Side-chain edits to a nanobody against a dirigent-like protein

The site on this dirigent-like protein from Streptomycetaceae posed a problem of mixed chemistry. Leucine, methionine and phenylalanine side chains lay among loops with exposed backbone and acidic groups. A binder had to cover the nonpolar surface while replacing the hydrogen bonds that nearby polar atoms would otherwise make with water. All structures and outcomes here were computed, so statements about binding describe a predicted interface that no experiment has tested.

Target sequence, possibly one domain of the protein: MIKAHSRGLGLRAASACAAAAMLAVGLGAATPAVAQDRGHGGHGRGEYTVAVALVEQPPVFGDPNSMKPGDVLLFEEPAVDPGDGHQIGDSLTRVQLLEGGSYLLDCTVRLADGNLVFSGGEEFAHMEHSTFAVTGGTERFSGAHGQVDITLTTINGAASDLLTFHLRR

Starting nanobody (VHH): QVKLEESGGGLVQAGRSLRLSCAASEHLDSLNMMGWFRQAPGKERESVAVILISSDITSYADSVKGRFTISRDNAKKTLYLQMNSLKPEDTAVYYCAARSRDDPSGMSWGQGTQVTVSS

Predicted structure:
């Protein structure tokens, strides 16, 4: 009954990407980085990978079209499985613009079995691939450290940020 | 959707300079962001320089910092990329891109201009 009037949904109004990607860049068919089971002991070498996609949303605070140094964008975004797009949690992100083309970011990804937290500074010119330090986690991810790589992707037609956590316990 | 047209590319010796231009079909203040991107043969496209229109804040790829400068001229509806101290690694097709303030769903892209830096 309904398909006719939503036929333009392939390209929605883009939301500012939480990683200060002020841009949802087109329809890039990004390959998932490393899709790994969330059972964190699979490697036998102390390293493991967790992949999560954040579906881009408009900020819940701030105006991405009128940013000045010191200005803040706040985001609440669904966290989904990158393989099939089903929701596995959510995320809370703060982005603060700096004068020299850089920004500060704090992000908490909230999953059923614990949170992953990352933060740091990045550059707008790295918007196609950003990297941040994993500063911690809760519950199953307690003691986690490492880094997260963020790339742009599309999940079921929705612009998304692919987060690839490279973790150590 | 804004239309973008690049010019100024060509063949140049290493160590020399080029200036690229990008003519826009709309006043630049109608845009959220503009930038220069490049793609070398067999490589992924990469961001080179970005400017946030509302604040004139700029950001550069690490490989071009100190050598390239992005700027704009509102009266001419034109974005520029000044490329100094060119290296063979800068050889690529250079694209201008912009995002509209009113339709942030994606970037508008020019057709690209070739820059070839010979040793």
């Amino acid at each position: 009954m309904i398909k006719a009037h939503s036929r333009g949904l392939g390209l929605r109004a883009a939301s500012a990407c939480a990683a200060a990607a002020m841009l949802a860049v087109g329809l890039g068919a990004a390959t998932p980085a490393v899709a790994q089971d969330r059972g964190h002991g699979g490697h036998g070498r102390g390293e493991y990978t967790v992949a999560v996609a954040l579906v881009e949303q408009p900020p819940v605070f701030g105006d991405p079209n009128s940013m000045k140094p010191g200005d803040v964008l706040l985001f609440e975004e669904p966290a989904v499985d990158p393989g099939d797009g089903h929701q596995i949690g959510d995320s809370l992100t703060r982005v603060q613009l700096l004068e020299g083309g850089s920004y500060l970011l704090d992000c908490t990804v909230r999953l059923a079995d614990g949170n992953l937290v990352f933060s740091g500074g990045e550059e707008f010119a790295h918007m196609e691939h950003s990297t941040f330090a994993v500063t911690g986690g809760t519950e199953r991810f307690s003691g986690a450290h490492g880094q997260v790589d963020i790339t742009l992707t599309t999940i079921n037609g929705a612009a998304s940020d692919l987060l690839t956590f490279h973790l150590r316990r | 959707q804004v239309k973008l047209e690049e010019s100024g590319g060509g063949l140049v010796q290493a160590g020399r300079s080029l200036r690229l231009s990008c003519a826009a079909s709309e006043h630049l203040d109608s845009l959220n962001m503009m930038g220069w991107f490049r793609q070398a043969p067999g490589k992924e496209r990469e961001s080179v320089a970005v400017i946030l229109i509302s604040s004139d804040i700029t950001s550069y790829a690490d490989s071009v910092k100190g050598r390239f400068t992005i700027s704009r001229d509102n009266a001419k509806k034109t974005l520029y990329l000044q490329m100094n101290s060119l290296k063979p690694e800068d050889t690529a097709v250079y694209y201008c891109a912009a995002r509209s303030r009113d339709d942030p769903s994606g970037m508008s892209w020019g057709q690209g201009t070739q820059v070839t830096v010979s040793s």

Numbering runs sequentially along each chain, rather than by an antibody scheme. The starting binder used all three CDR loops, together with framework residues Phe37, Arg45 and Ser47, which met the target's Ala125, Met127 and Glu128. Each step edited the parent sequence, meaning the best design up to that point.

1. Met33→Gln + Leu52→Ile scored far below the parent sequence. Met33 in CDR1 had rested on the target's Leu23, and Leu52 in CDR2 on its Met22 and Leu97. The variant could not be placed reliably. A polar amide suits a leucine surface poorly, and isoleucine branches closer to the backbone than leucine, so either edit may have spoiled the packing.

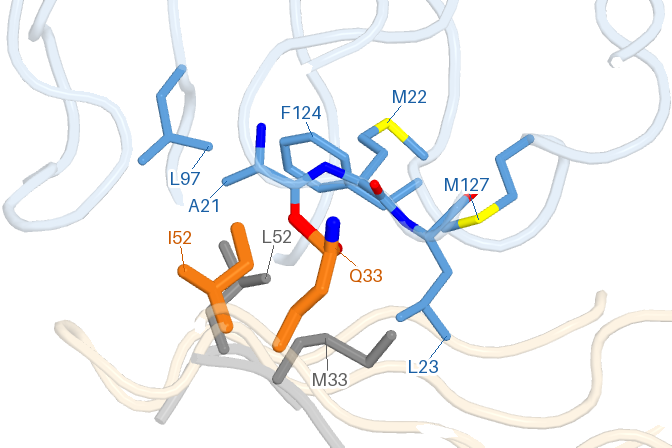
Met33→Gln + Leu52→Ile near target Met22, Leu23 and Leu97, with old side chains gray, new ones orange and target residues blue. Throughout, dashed lines are the polar contacts of just the one model drawn; the text counts only contacts that most of the models share.

2. Ser59→Asn was expected to hurt binding greatly. This CDR2 serine had nestled against the target's Gly101, Phe124 and Ala125 and hydrogen-bonded to their backbone. With asparagine, no dependable pose emerged. An amide can also form hydrogen bonds, so the likelier difficulty was its extra size in a space fitted to a hydroxyl.

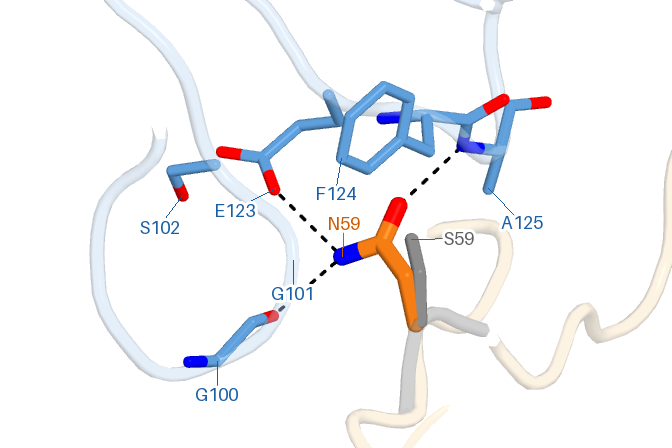
Ser59→Asn beside target Gly101, Phe124 and Ala125.

3. Leu52→Val + Arg101→His scored below the parent sequence. The shorter Val52 lay against the target's Phe124 instead of Met22 and Leu97. In CDR3, His101 touched the target's Asn65 but lacked arginine's hydrogen bond to that backbone. The binder shifted, and its Arg99 let go of target Met22 and Leu23. These losses plausibly explained the decline, though neither edit could be singled out.

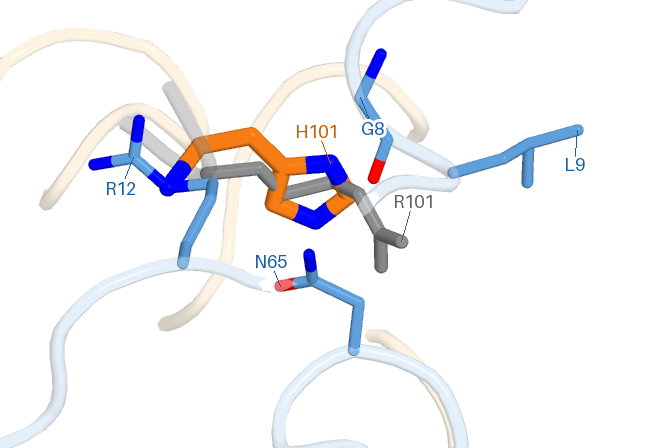
Arg101→His near target Arg12 and Asn65, with the old binder laid onto the new pose.

4. With Ser105→Phe, the design scored far below the parent sequence. The CDR3 serine had only grazed the target's Arg12 and Ala24, yet the variant had no trustworthy pose. So light a contact did not explain so large a loss, although the bulky ring may have disturbed the loop.

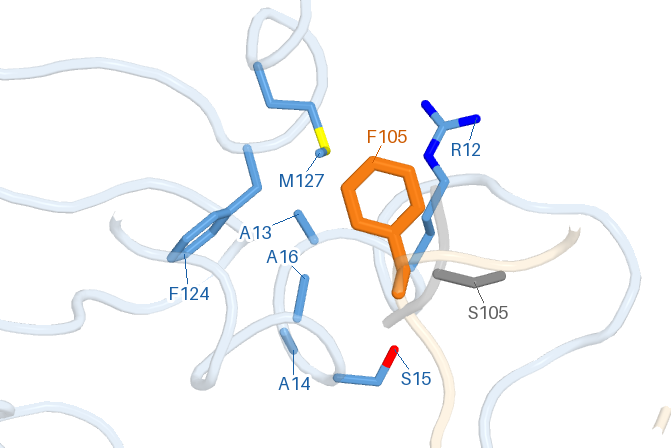
Ser105→Phe with target Arg12, Ala13 and Ala14.

5. Gly106→Leu scored about level with the parent sequence, which was retained. The CDR3 glycine had brushed the target's Ala24, and in the shifted pose leucine found no lasting partner. A nonpolar side chain presumably offered little without a surface to cover.

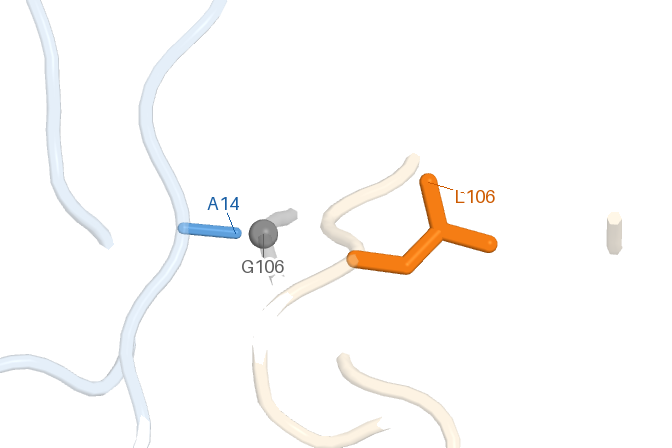
Gly106→Leu near target Ala14, with the old binder laid onto the new pose.

6. Ser54→His + Ser105→Asn was expected to hurt binding. In CDR2, His54 packed against the target's Asn65, where serine had only skimmed the Asn65 to Met67 loop, while Asn105 held no steady contact. The pose moved, parting binder Ile57 from target Pro69, binder Arg99 from target Leu23, and binder Arg101 from the target's Asn65 backbone. The new packing apparently did not repay those losses.

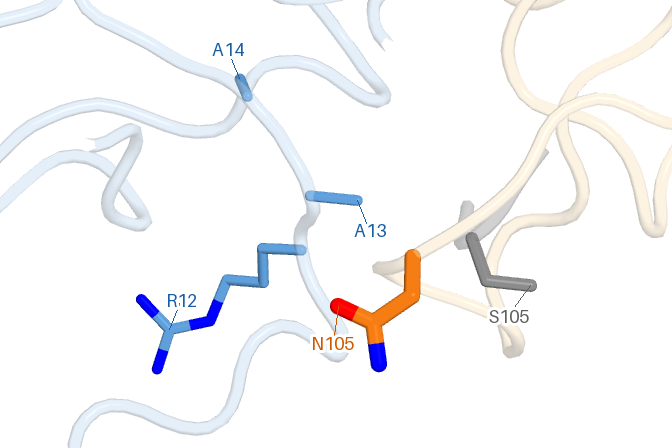
Ser105→Asn near target Arg12, Ala13 and Ala14.

7. Asn32→Arg + Ser59→Leu scored far below the parent sequence. Asn32 in CDR1 had hydrogen-bonded to the target's Asn65 and the backbone of its Pro64, while Ser59 had gripped the backbone around target Phe124. No convincing pose remained. Leucine is larger than serine and has no hydroxyl, so step 2 made it the stronger suspect.

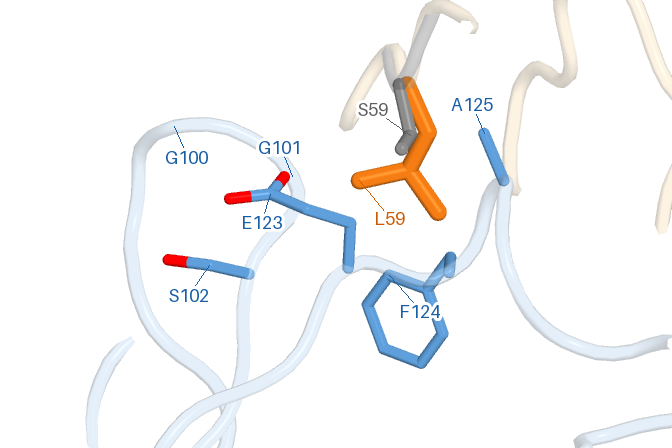
Ser59→Leu by target Gly101, Phe124 and Ala125, with the variant laid onto the earlier design's pose.

8. Asn32→Arg + Arg101→Gln was expected to help binding and became the parent sequence. Arg32 kept a hydrogen bond to the target's Asn65 and laid its long side chain against Ala21 and Pro64. Gln101 packed on the same asparagine, without the former backbone bond. As the pose shifted, binder Arg99 gained a hydrogen bond to the target's Ala13 backbone and a salt bridge to its Glu56, while binder Ser47 lost its bond to target Glu128. Credit could not be divided, but the tolerance of Arg32 further implicated Leu59 in step 7.

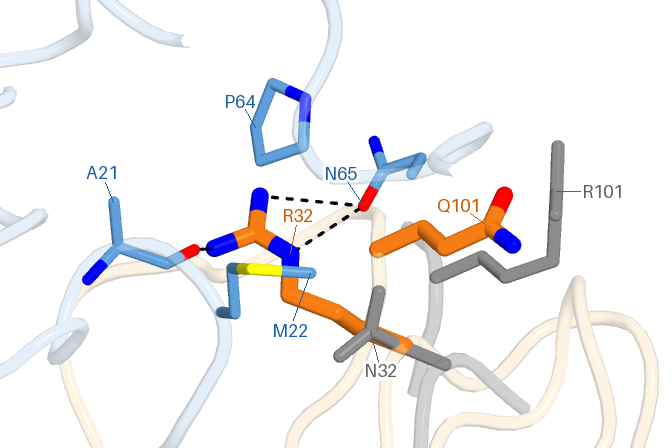
Asn32→Arg + Arg101→Gln with target Ala21, Pro64 and Asn65.

9. Arg32→Lys + Pro104→Leu scored below the parent sequence. Lysine kept the positive charge but bonded to the target's Ala13 backbone, leaving Ala21, Pro64 and Asn65, and binder Arg99 lost its own bond to that alanine. CDR3 position 104 made no stable contact with either side chain. Arginine's broad guanidinium group may have suited the site better, though a change in loop shape from removing proline was also possible.

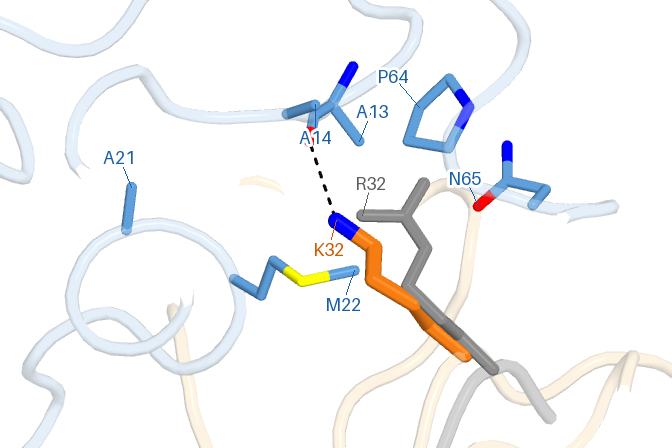
Arg32→Lys among target Ala13, Ala21, Pro64 and Asn65.

10. Arg99→Val scored above the parent sequence and was carried forward. The CDR3 arginine had bonded to the backbone of the target's Ala13 and Ala20, paired with its Glu56 and leaned on its Leu23. Valine gave up the polar contacts and packed on target Leu23 and Ala24, while binder Ser47 regained its backbone bond to target Glu128. A compact nonpolar group probably matched this patch better, since exposed salt bridges often barely repay the cost of shedding water.

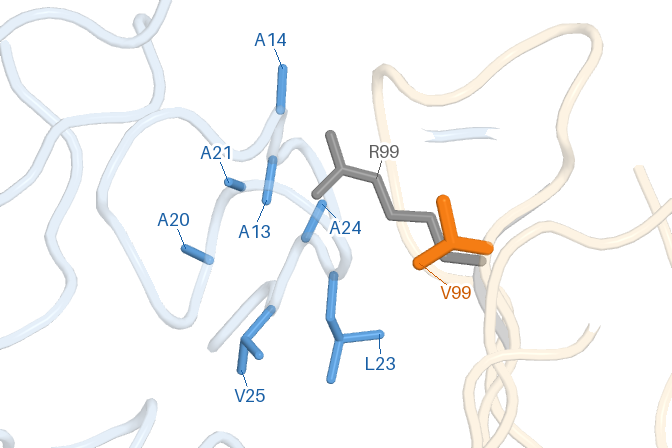
Arg99→Val with target Ala13, Ala20, Leu23 and Ala24.

11. Ser105→Tyr was expected to hurt binding. The serine had by then formed a backbone-to-backbone hydrogen bond with the target's Ala13. Tyrosine merely brushed target Arg12, Val25 to Leu27 and Pro58, and the shifted pose separated binder Arg32 from target Met22 and binder Met107 from target Ala24. Together with steps 4 and 6, this suggested that larger side chains unsettled the loop here.

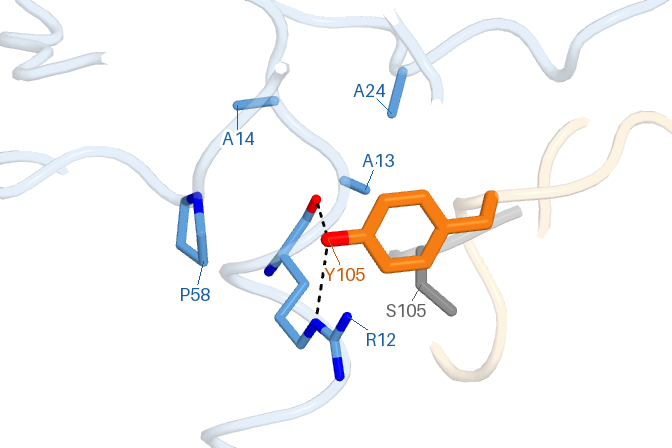
Ser105→Tyr near target Arg12, Ala13, Ala24 and Pro58.

12. For Val50→Gly, the design scored far below the parent sequence. The CDR2 valine had packed against the target's Phe124, whereas glycine made no persistent contact, and binder Arg32 also left target Met22. Removing the side chain probably opened a gap beside the aromatic ring and may have loosened the binder's own strand.

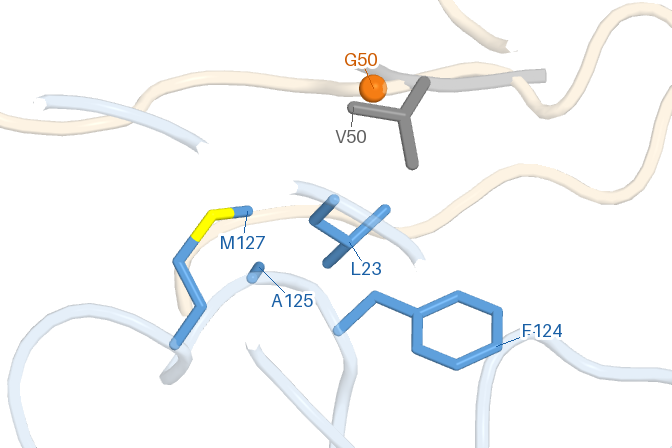
Val50→Gly beside target Phe124 and Met127.

13. Pro104→Glu + Met107→Ser was expected to help binding and became the parent sequence. Pro104 had lightly touched the target's Ala13, Ala14 and Ala24, and Met107 in CDR3 had covered its Leu23 to Val25. Neither replacement held a steady contact, and binder Arg32 left target Met22. In the new pose, however, binder Val50 reached target Met127, Ser55 bonded to the target's Met67 backbone, and Gln101 bonded through its backbone to target Asn65. The benefit seemed indirect, with a more polar CDR3 perhaps letting the binder settle elsewhere.

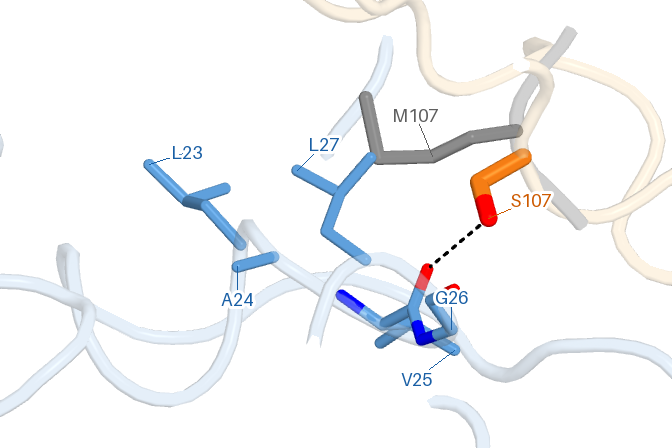
Met107→Ser near target Leu23, Ala24 and Val25.

14. Ser59→Arg scored far below the parent sequence. Serine had still been bonded to the backbone of the target's Gly101 and Ala125 and pressed against its Phe124. The arginine variant gave no reliable pose. Target Glu123 lay nearby, but any charge attraction was presumably outweighed by lack of room.

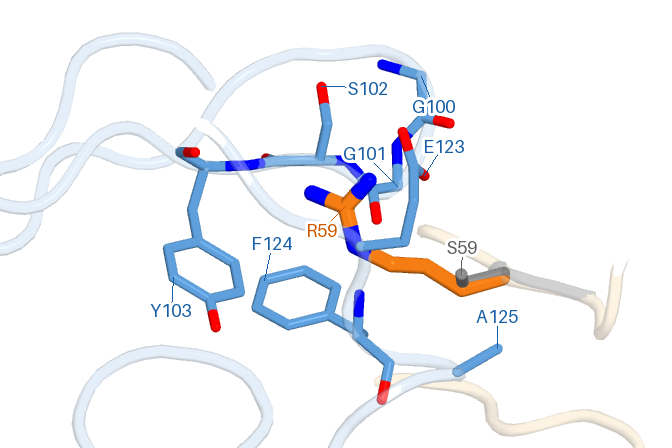
Ser59→Arg by target Gly101, Glu123, Phe124 and Ala125, with the variant laid onto the earlier design's pose.

15. Ser59→Lys + Ser107→Glu was expected to hurt binding severely. Ser59 had occupied the same snug position among target Gly101, Phe124 and Ala125, while Ser107 had no regular partner. The variant could not be positioned with confidence. Glu107 may have contributed, but the lysine fitted the pattern of every other enlargement at position 59.

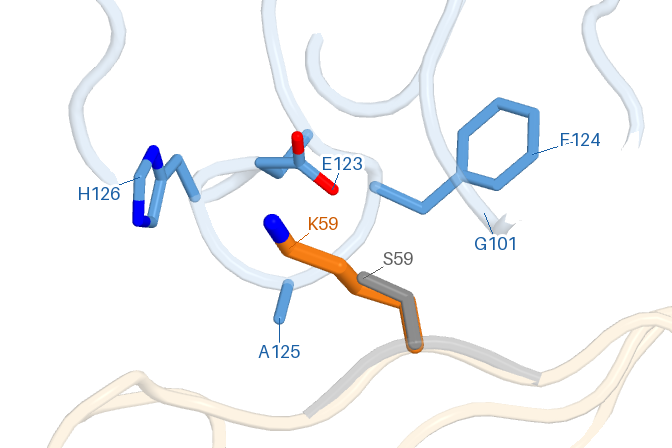
Ser59→Lys by target Gly101, Phe124 and Ala125, with the variant laid onto the earlier design's pose.

The best design came from step 13 and carried Asn32→Arg + Arg99→Val + Arg101→Gln + Pro104→Glu + Met107→Ser. It scored far above the start, although its predicted interface was only moderately confident.

Final sequence: QVKLEESGGGLVQAGRSLRLSCAASEHLDSLRMMGWFRQAPGKERESVAVILISSDITSYADSVKGRFTISRDNAKKTLYLQMNSLKPEDTAVYYCAAVSQDDESGSSWGQGTQVTVSS

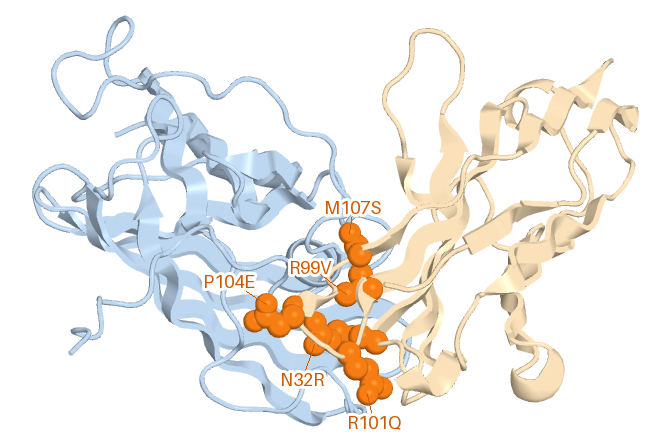
The final complex, with the target pale blue, the binder pale orange and side chains that differ from the start as orange spheres.

The predictions favored, above all, a small hydroxyl at binder position 59, bonded to the backbone of target Gly101 and Ala125. Around it they favored nonpolar cover, with binder Val50 on target Phe124 and Met127, Leu52 and Ile57 on target Leu97, and Met33 on target Leu23 and Met127. Of these, only Val50 was edited alone. The unedited framework added binder Phe37 against target Met127, and Arg45 and Ser47 bonded to target Glu128.

Along the target's Pro64 to Met67 loop, the favored partners were polar: binder Arg32, Ser54, Ser55 and Gln101. In CDR3, the predictions preferred valine to arginine at 99, although the valine was not among the final pose's main contacts, along with serine at 105 and the polar pair Glu104 and Ser107. They argued against enlarging Ser59 or Ser105, stripping the side chain from Val50, and keeping a contact merely because it existed, since designs that surrendered a salt bridge or methionine packing still scored higher.